# Mutations in a nanobody designed against LafD

The nanobody (VHH) covered a largely helical surface near the N-terminus of the Photobacterium LafD sequence below, where leucines and alanines lay among glutamines and an aspartate.

Target sequence: MVSMPKVSPQTLRQLANQLQAATRDENWQAVKQLDLQLRPILLAYRTIPHSSVLEAELAKLKQGHQLAYSALSTARDKVKQHIDSAPEQKERILAYQLAMDME

Starting nanobody: QVQLVESGGGLVQPRGSLRLSCAASGFTILSYLISWYRQAPGKEREMVSTILPIIDTTNYSDSVKGRFTISRDNAKNTVYLHMNSLKPEDTAVYYCNAYKSGINPWGQGTQVTVSS

Modelled complex:
Amino acid sequence: MVSMPKVSPQTLRQLANQLQAATRDENWQAVKQLDLQLRPILLAYRTIPHSSVLEAELAKLKQGHQLAYSALSTARDKVKQHIDSAPEQKERILAYQLAMDME
Amino acid sequence: QVQLVESGGGLVQPRGSLRLSCAASGFTILSYLISWYRQAPGKEREMVSTILPIIDTTNYSDSVKGRFTISRDNAKNTVYLHMNSLKPEDTAVYYCNAYKSGINPWGQGTQVTVSS
């Protein structure tokens, strides 16, 4: 069970920056781990009063999460388009190879 | 030069325990996302455990949850994987990975073999 650590505004900024960098780097495993483990922290802080400085850093983290989700969706769509075309290319390549193997 | 070196693997009996170490050099491990992965022969590499940068928030795959614990020793610049209640299906090469903004080193791996 993960306890909800108290996190400083500076630490939230650092983590938000790392999520944004992982998104730019297209390191989807890092994006996944940062997002999954930071989301409970974001949700917990929505239910308690916090300073304007903490609120600003939480907003940046939320924006980073939204950008990461959008980038992941776009990357998933590109992979799906490639997979959709690859079965036809594979069948064409296989058909060509079978034709070459026929005497 | 940025480097990760895993150690602590070996041959162990079922229900045994091992502690793997991932020692970092050339960078401070605290600010990196640290993950343990494993790869059994003929299988794809799978995530085992992750510890967030800066804070001690952790995540585990379902297959190891409750049995494995990831921890970080900032003074030694080392991350550990404490493995308890080991099973034959835990047999794999275990890899350490660190990630921060464009820097994504992997260790060489350490073999863990759990005899059946």
């Amino acid at each position: 069970m993960v306890s909800m650590p108290k996190v400083s505004p500076q630490t939230l900024r650092q983590l938000a920056n790392q999520l944004q960098a992982a998104t730019r780097d297209e390191n989807w495993q890092a994006v996944k781990q940062l997002d999954l483990q930071l989301r409970p922290i974001l949700l917990a802080y929505r239910t308690i009063p916090h300073s304007s400085v903490l609120e600003a850093e939480l907003a940046k983290l939320k924006q980073g999460h939204q950008l990461a989700y959008s980038a992941l969706s776009t990357a998933r769509d590109k992979v799906k388009q490639h997979i959709d075309s690859a079965p036809e290319q594979k069948e064409r390549i296989l058909a060509y190879q079978l034709a070459m193997d026929m005497e | 030069q940025v480097q990760l070196v895993e150690s602590g693997g070996g041959l162990v009996q079922p229900r045994g325990s091992l502690r793997l170490s991932c020692a970092a050099s050339g960078f401070t491990i605290l600010s990196y996302l640290i993950s343990w992965y494993r790869q059994a022969p003929g299988k794809e590499r799978e995530m085992v455990s992750t510890i967030l940068p800066i804070i001690d928030t952790t995540n585990y795959s379902d297959s190891v949850k409750g049995r494995f614990t990831i921890s970080r020793d900032n003074a030694k610049n080392t991350v550990y994987l404490h493995m308890n209640s080991l099973k034959p299906e835990d047999t794999a090469v275990y890899y350490c990975n660190a990630y921060k903004s464009g820097i994504n080193p992997w260790g060489q791996g350490t073999q863990v073999t759990v005899s059946s």

All structures and outcomes were computed by structure prediction, and binding was never measured. Numbering is sequential along each chain and follows no antibody scheme. All mutations were made in the nanobody, each round starting from the parent sequence, the best design up to that point.

## Round 1: L33S, I54V and I55V

Together, L33S, I54V and I55V greatly reduced predicted binding. In the parent sequence, CDR1 residue L33 rested against target A30 and Q33. In CDR2, I54 met target T11 and Q14, and I55 met target L15. The variant could not be placed reliably on the target. All three side chains became smaller, so lost nonpolar contact was a plausible cause, although no single mutation could be blamed.

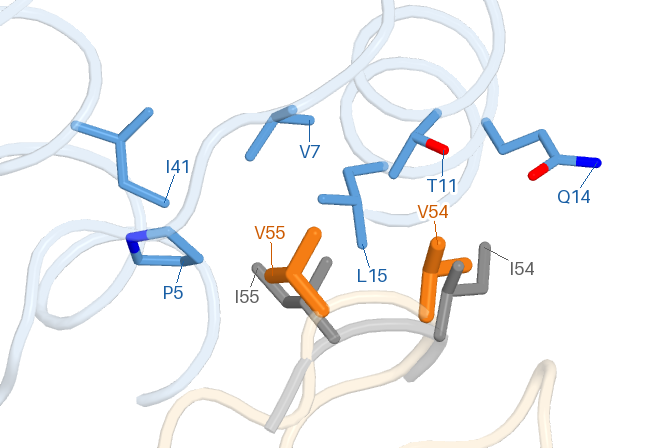
I55V and I54V laid onto the parent pose, with old side chains in gray, new ones in orange, and target residues including T11, Q14 and L15 in blue. Dashes in these pictures mark polar contacts in a single prediction; a bond that most other predictions lack is treated as absent in the text.

## Round 2: T50Q and L52Q

The CDR2 pair T50Q and L52Q was predicted to be very harmful. T50 had lain against target Q33, and L52 against target L34 and Q37. No dependable binding mode emerged for the variant. Glutamine may have been too long for position 50, or too polar to replace a leucine that faced another leucine.

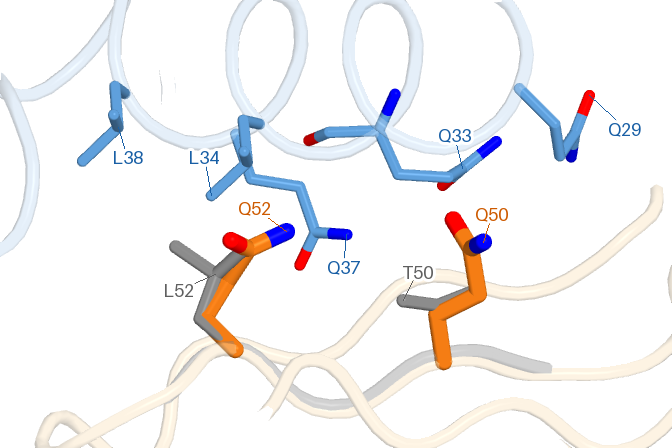
L52Q and T50Q superimposed on the parent pose, near target Q33, L34, Q37 and L38.

## Round 3: L33I, G102P and N104D

With L33I, G102P and N104D, predicted binding was sharply reduced. L33 had contacted target A30 and Q33. In CDR3, the G102 backbone had hydrogen-bonded to target D25, while N104 only grazed target N27. The new contacts were uncertain. Proline restricts the backbone and lacks an amide hydrogen, so it may have disrupted the bond to D25, but its effect was not isolated.

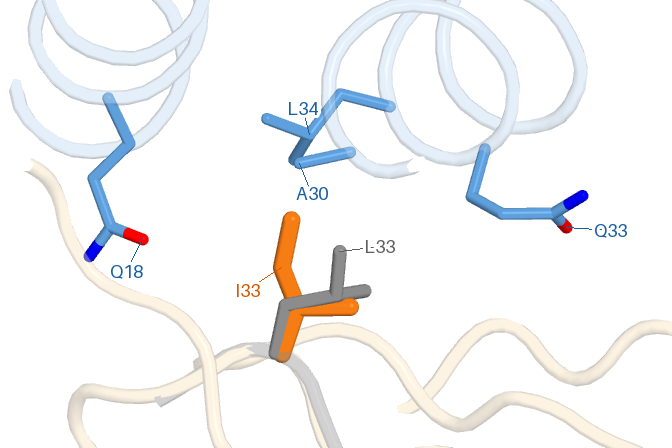
L33I overlaid on the parent pose, with target Q18, A30, Q33 and L34.

## Round 4: T57Y and Y99I

Combining T57Y with Y99I reduced predicted binding by a wide margin. T57 in CDR2 had leaned on target Q37. Y99 in CDR3 had nestled among target A22, D25, N27 and A30, hydrogen-bonding to D25 and to the backbone of A21 and A22. The variant had no well-defined placement. Isoleucine lacks tyrosine's ring and hydroxyl, a likely cost, although added bulk at position 57 could also have contributed.

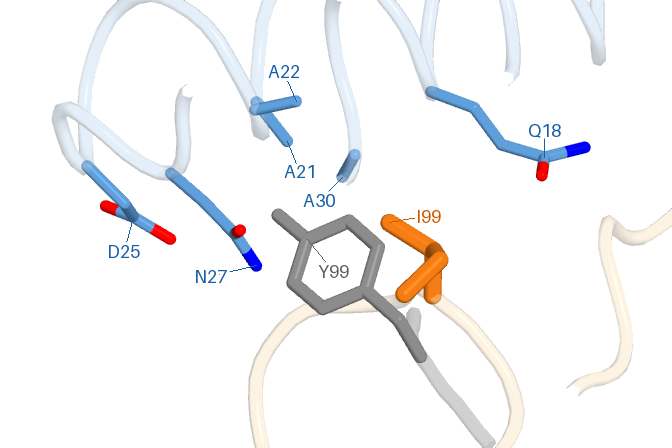
Y99I among target A21, A22, D25, N27 and A30.

## Round 5: S31D and I54Q

Together, S31D and I54Q improved predicted binding, and both entered the parent sequence. D31 in CDR1 retained serine's backbone hydrogen bond to target Q18, and Q54 lay against target T11 and Q14 as isoleucine had. Glutamine is compatible with those polar neighbors, but the unchanged contacts did not explain the gain or show which mutation produced it.

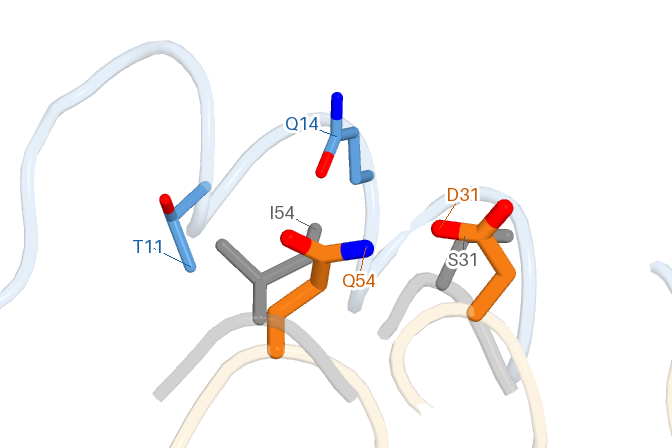
I54Q and S31D, shown with target T11 and Q14.

## Round 6: Q54L and K100R

The pairing of Q54L and K100R was predicted to be strongly harmful. Q54 had touched target T11 and Q14, whereas K100 in CDR3 had no consistent partner. The variant's position on the target was unresolved, and this round alone could not distinguish the effect of either mutation from that of their combination.

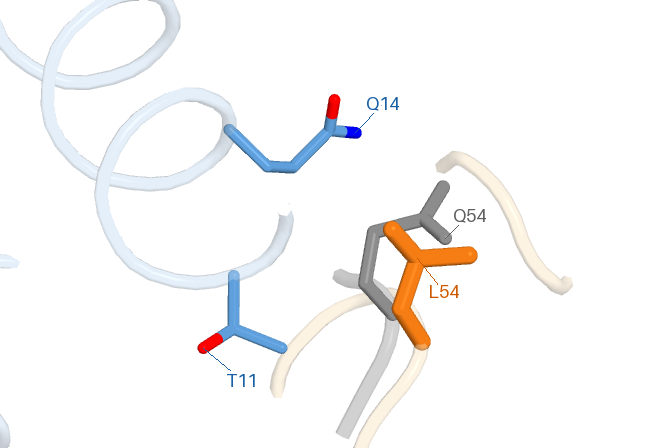
Q54L beside target T11 and Q14.

## Round 7: K100R

On its own, K100R left predicted binding essentially unchanged, and it was not retained. Lysine had made no lasting target contact, and arginine, which kept the positive charge, merely brushed target Q18. Because the mutation appeared harmless alone, the loss in round 6 pointed to Q54L in that background or to the pair acting together.

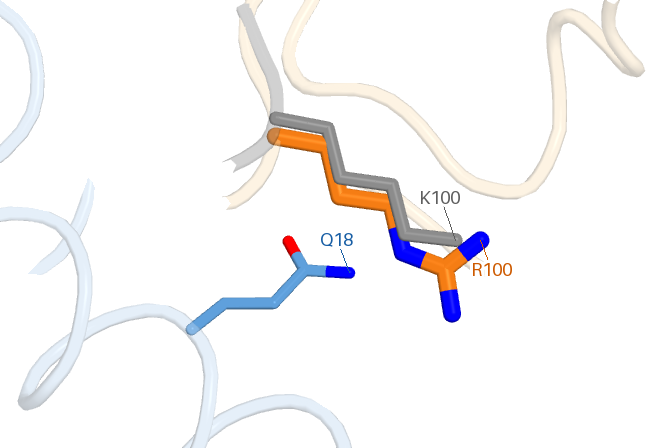
K100R near target Q18.

## Round 8: I34V, Q54L and D56N

The set I34V, Q54L and D56N was predicted to be helpful, and all three were carried forward. L54 kept glutamine's contacts with target T11 and Q14 and also reached target L15. Nanobody positions 34 (CDR1) and 56 (CDR2) had no stable target contact before or after.

The added leucine-to-leucine contact may have helped, but Q54L had also been part of the large loss in round 6. Its effect therefore seemed to depend on the accompanying mutations, perhaps through their influence on loop shape.

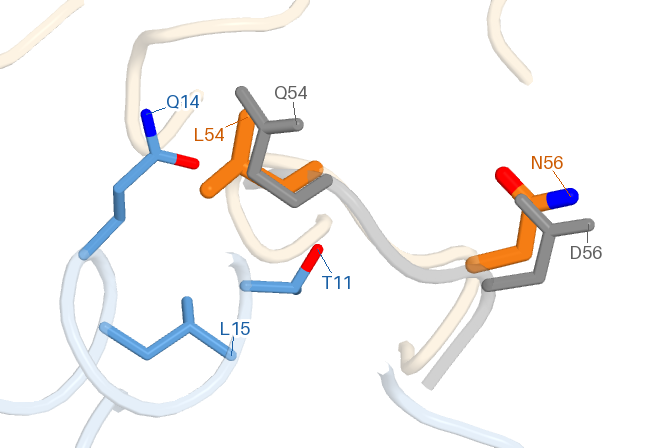
Q54L and D56N, shown with target T11, Q14 and L15.

## Round 9: L52I, T58I and G102Q

Introducing L52I, T58I and G102Q reduced predicted binding. In the parent sequence, L52 now reached target L34, Q37 and L38; isoleucine no longer reached L38. The backbone hydrogen bonds from position 58 to target Q37 and from position 102 to target D25 survived the new side chains.

Nearby, nanobody T50 lost its hydrogen bonds to target Q33 and Q37, nanobody L33 exchanged target Q33 for L34, and nanobody T57 gained a hydrogen bond to target Q37. This suggested a less favorable fit along the helix, which could not be assigned to one mutation.

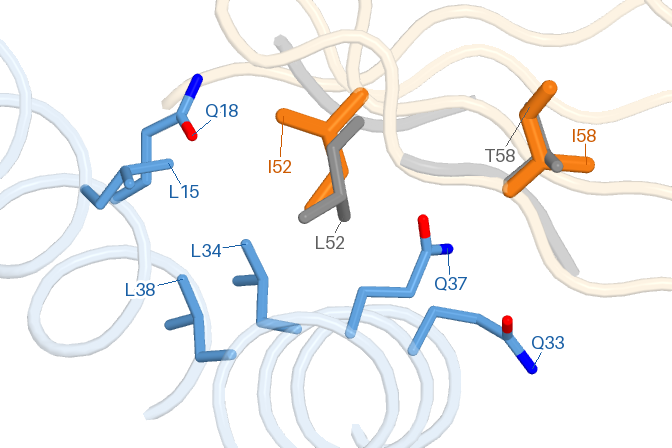
L52I and T58I near target Q33, L34, Q37 and L38.

## Round 10: Y99V and S101V

The CDR3 mutations Y99V and S101V severely reduced predicted binding. S101 had only skimmed target A21 and D25, whereas Y99 had both packed and hydrogen-bonded in that region. No trustworthy pose was obtained. Valine is short and has no hydrogen-bonding group in its side chain, making loss of the tyrosine the likelier cause, though S101V was not tested separately.

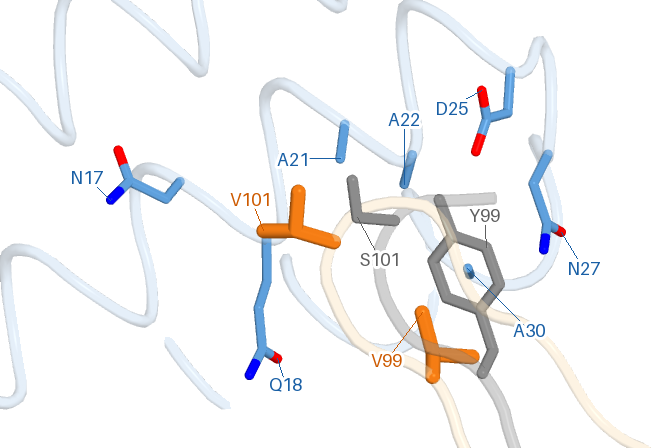
Y99V and S101V with target A21, A22, D25, N27 and A30.

## Round 11: L54F

L54F was predicted to be highly harmful. Phenylalanine met the same target residues as leucine, T11, Q14 and L15, and nanobody framework residue Y37 gained a hydrogen bond to target Q29. These contacts did not account for the loss. The rigid ring may have fitted the helix less well than the smaller isoleucine, glutamine or leucine.

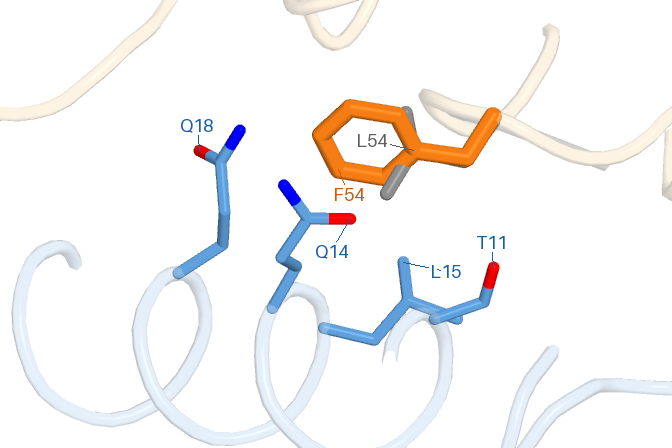
L54F beside target T11, Q14, L15 and Q18.

## Round 12: D31S and L33Y

With D31S and L33Y, predicted binding was greatly reduced. The D31 backbone had bonded to target Q18, and L33 had sat against target A30 and Q33; the variant's contacts could not be assigned with confidence. Serine had supported the same backbone bond in the starting design, so crowding by tyrosine was a reasonable suspicion, although the reversion might also have carried a cost.

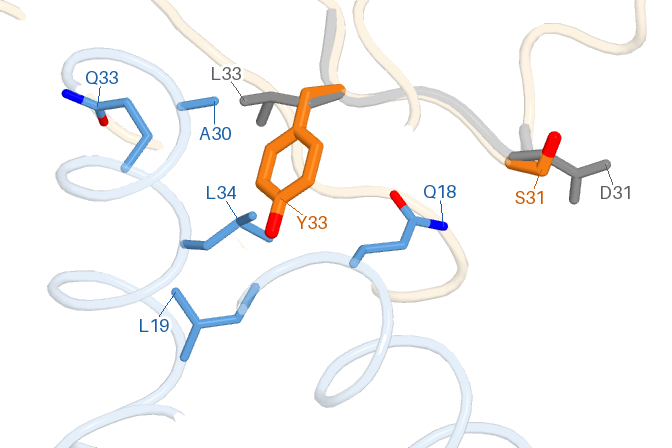
L33Y and D31S laid onto the parent pose, near target Q18, A30, Q33 and L34.

## Round 13: T58D and N104Q

T58D combined with N104Q was predicted to be very harmful. T58 had engaged target Q37 through its backbone, and N104 had made only glancing contact with target N27. The variant yielded no reliable complex, and the earlier contacts offered little explanation. A new negative charge in CDR2 was one possible disturbance.

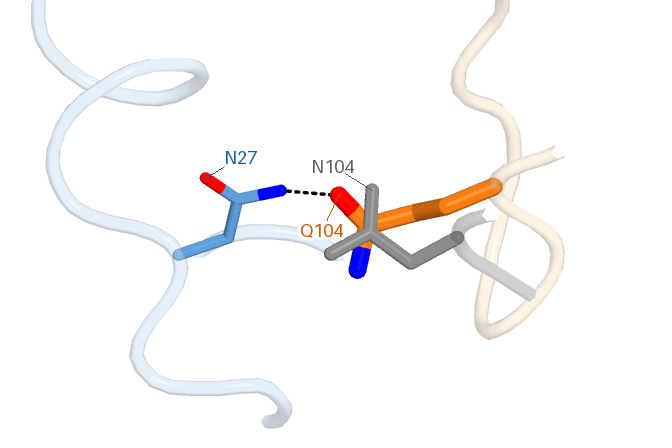
N104Q near target N27.

## Round 14: T57S

T57S improved predicted binding and joined the parent sequence. Threonine had rested against target Q37, whereas serine hydrogen-bonded to it. Removing the methyl group may have freed the hydroxyl to turn toward the glutamine. As the only change in this round, the mutation could be credited with the gain.

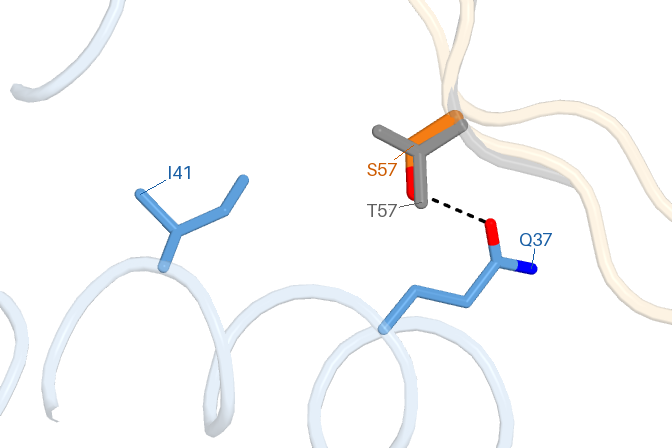
T57S with target Q37 and I41.

## Round 15: Y99R

Y99R drastically reduced predicted binding. Tyrosine had occupied the site formed by target A21, A22, D25, N27 and A30, and the arginine variant found no convincing placement. Although arginine could in principle pair with target D25, charge apparently did not substitute for a flat ring tipped by a hydroxyl. This single mutation supported the interpretation of rounds 4 and 10.

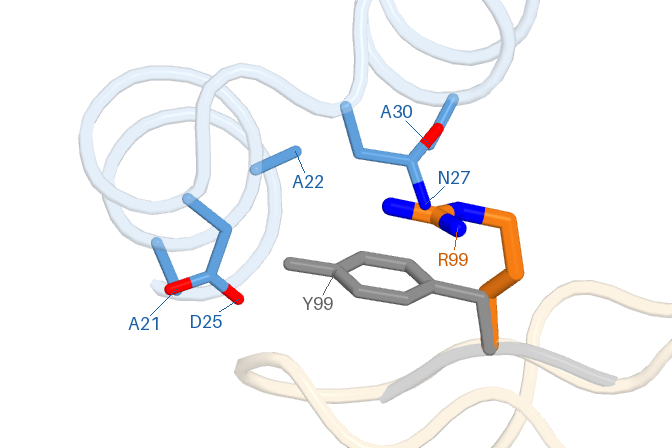
Y99R superimposed on the parent pose, among target A21, A22, D25, N27 and A30.

## Round 16: I55T

I55T was predicted to be harmful and was not kept. Isoleucine had packed against target L15, while the smaller, more polar threonine only grazed target T11 and L15. Nanobody L52 also lost contact with target L38, and nanobody L54 with target L15. I55 thus appeared to support a hydrophobic cluster that extended beyond its own contact.

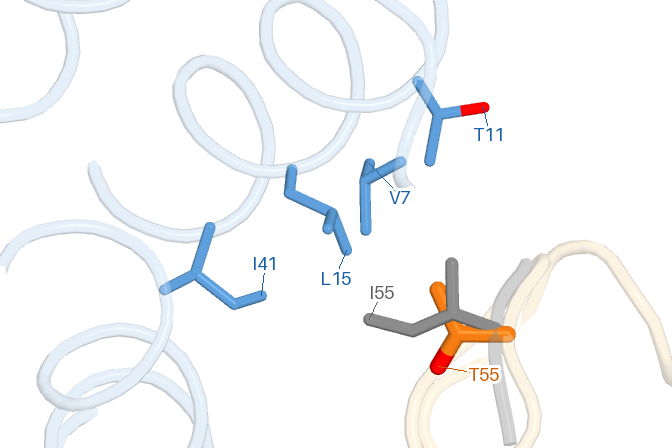
I55T near target V7, T11, L15 and I41.

## Final design

The best design came from round 14 and differed from the start by S31D, I34V, I54L, D56N and T57S. Its predicted binding was greatly improved over the starting nanobody, and its interface was modelled with moderate confidence.

Final nanobody: QVQLVESGGGLVQPRGSLRLSCAASGFTILDYLVSWYRQAPGKEREMVSTILPLINSTNYSDSVKGRFTISRDNAKNTVYLHMNSLKPEDTAVYYCNAYKSGINPWGQGTQVTVSS

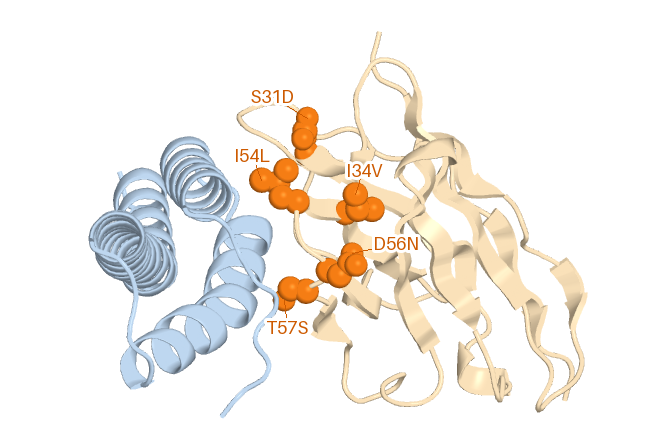
The whole final complex, with the target in pale blue, the nanobody in pale orange and the side chains that differ from the start as orange spheres.

## What the predictions favored

The predictions favored a hydrophobic CDR2 core, with nanobody L52 against target L34 and L38, and nanobody P53, L54 and I55 around target L15. Leucine at position 54 was favored only alongside I34V and D56N. Beside this core, compact polar side chains suited the target's glutamines: nanobody T50 hydrogen-bonded to target Q33 and Q37, S57 to target Q37, and N59 to target Q33.

Outside CDR2, the preferred nanobody residues were leucine at position 33, against target A30 and Q33, and tyrosine at position 99, bonding to target D25 and the backbone of A21 and A22. Nanobody D31, T58 and G102 supplied backbone hydrogen bonds to target Q18, Q37 and D25, respectively.

Single mutations argued against phenylalanine at nanobody position 54, threonine at 55 and arginine at 99. Replacing nanobody L33, T50, L52, T58 or G102 was also disfavored, though only ever tested in combination. Overall, the predictions favored keeping the tyrosine and the aliphatic core while making small adjustments to the polar contacts around them.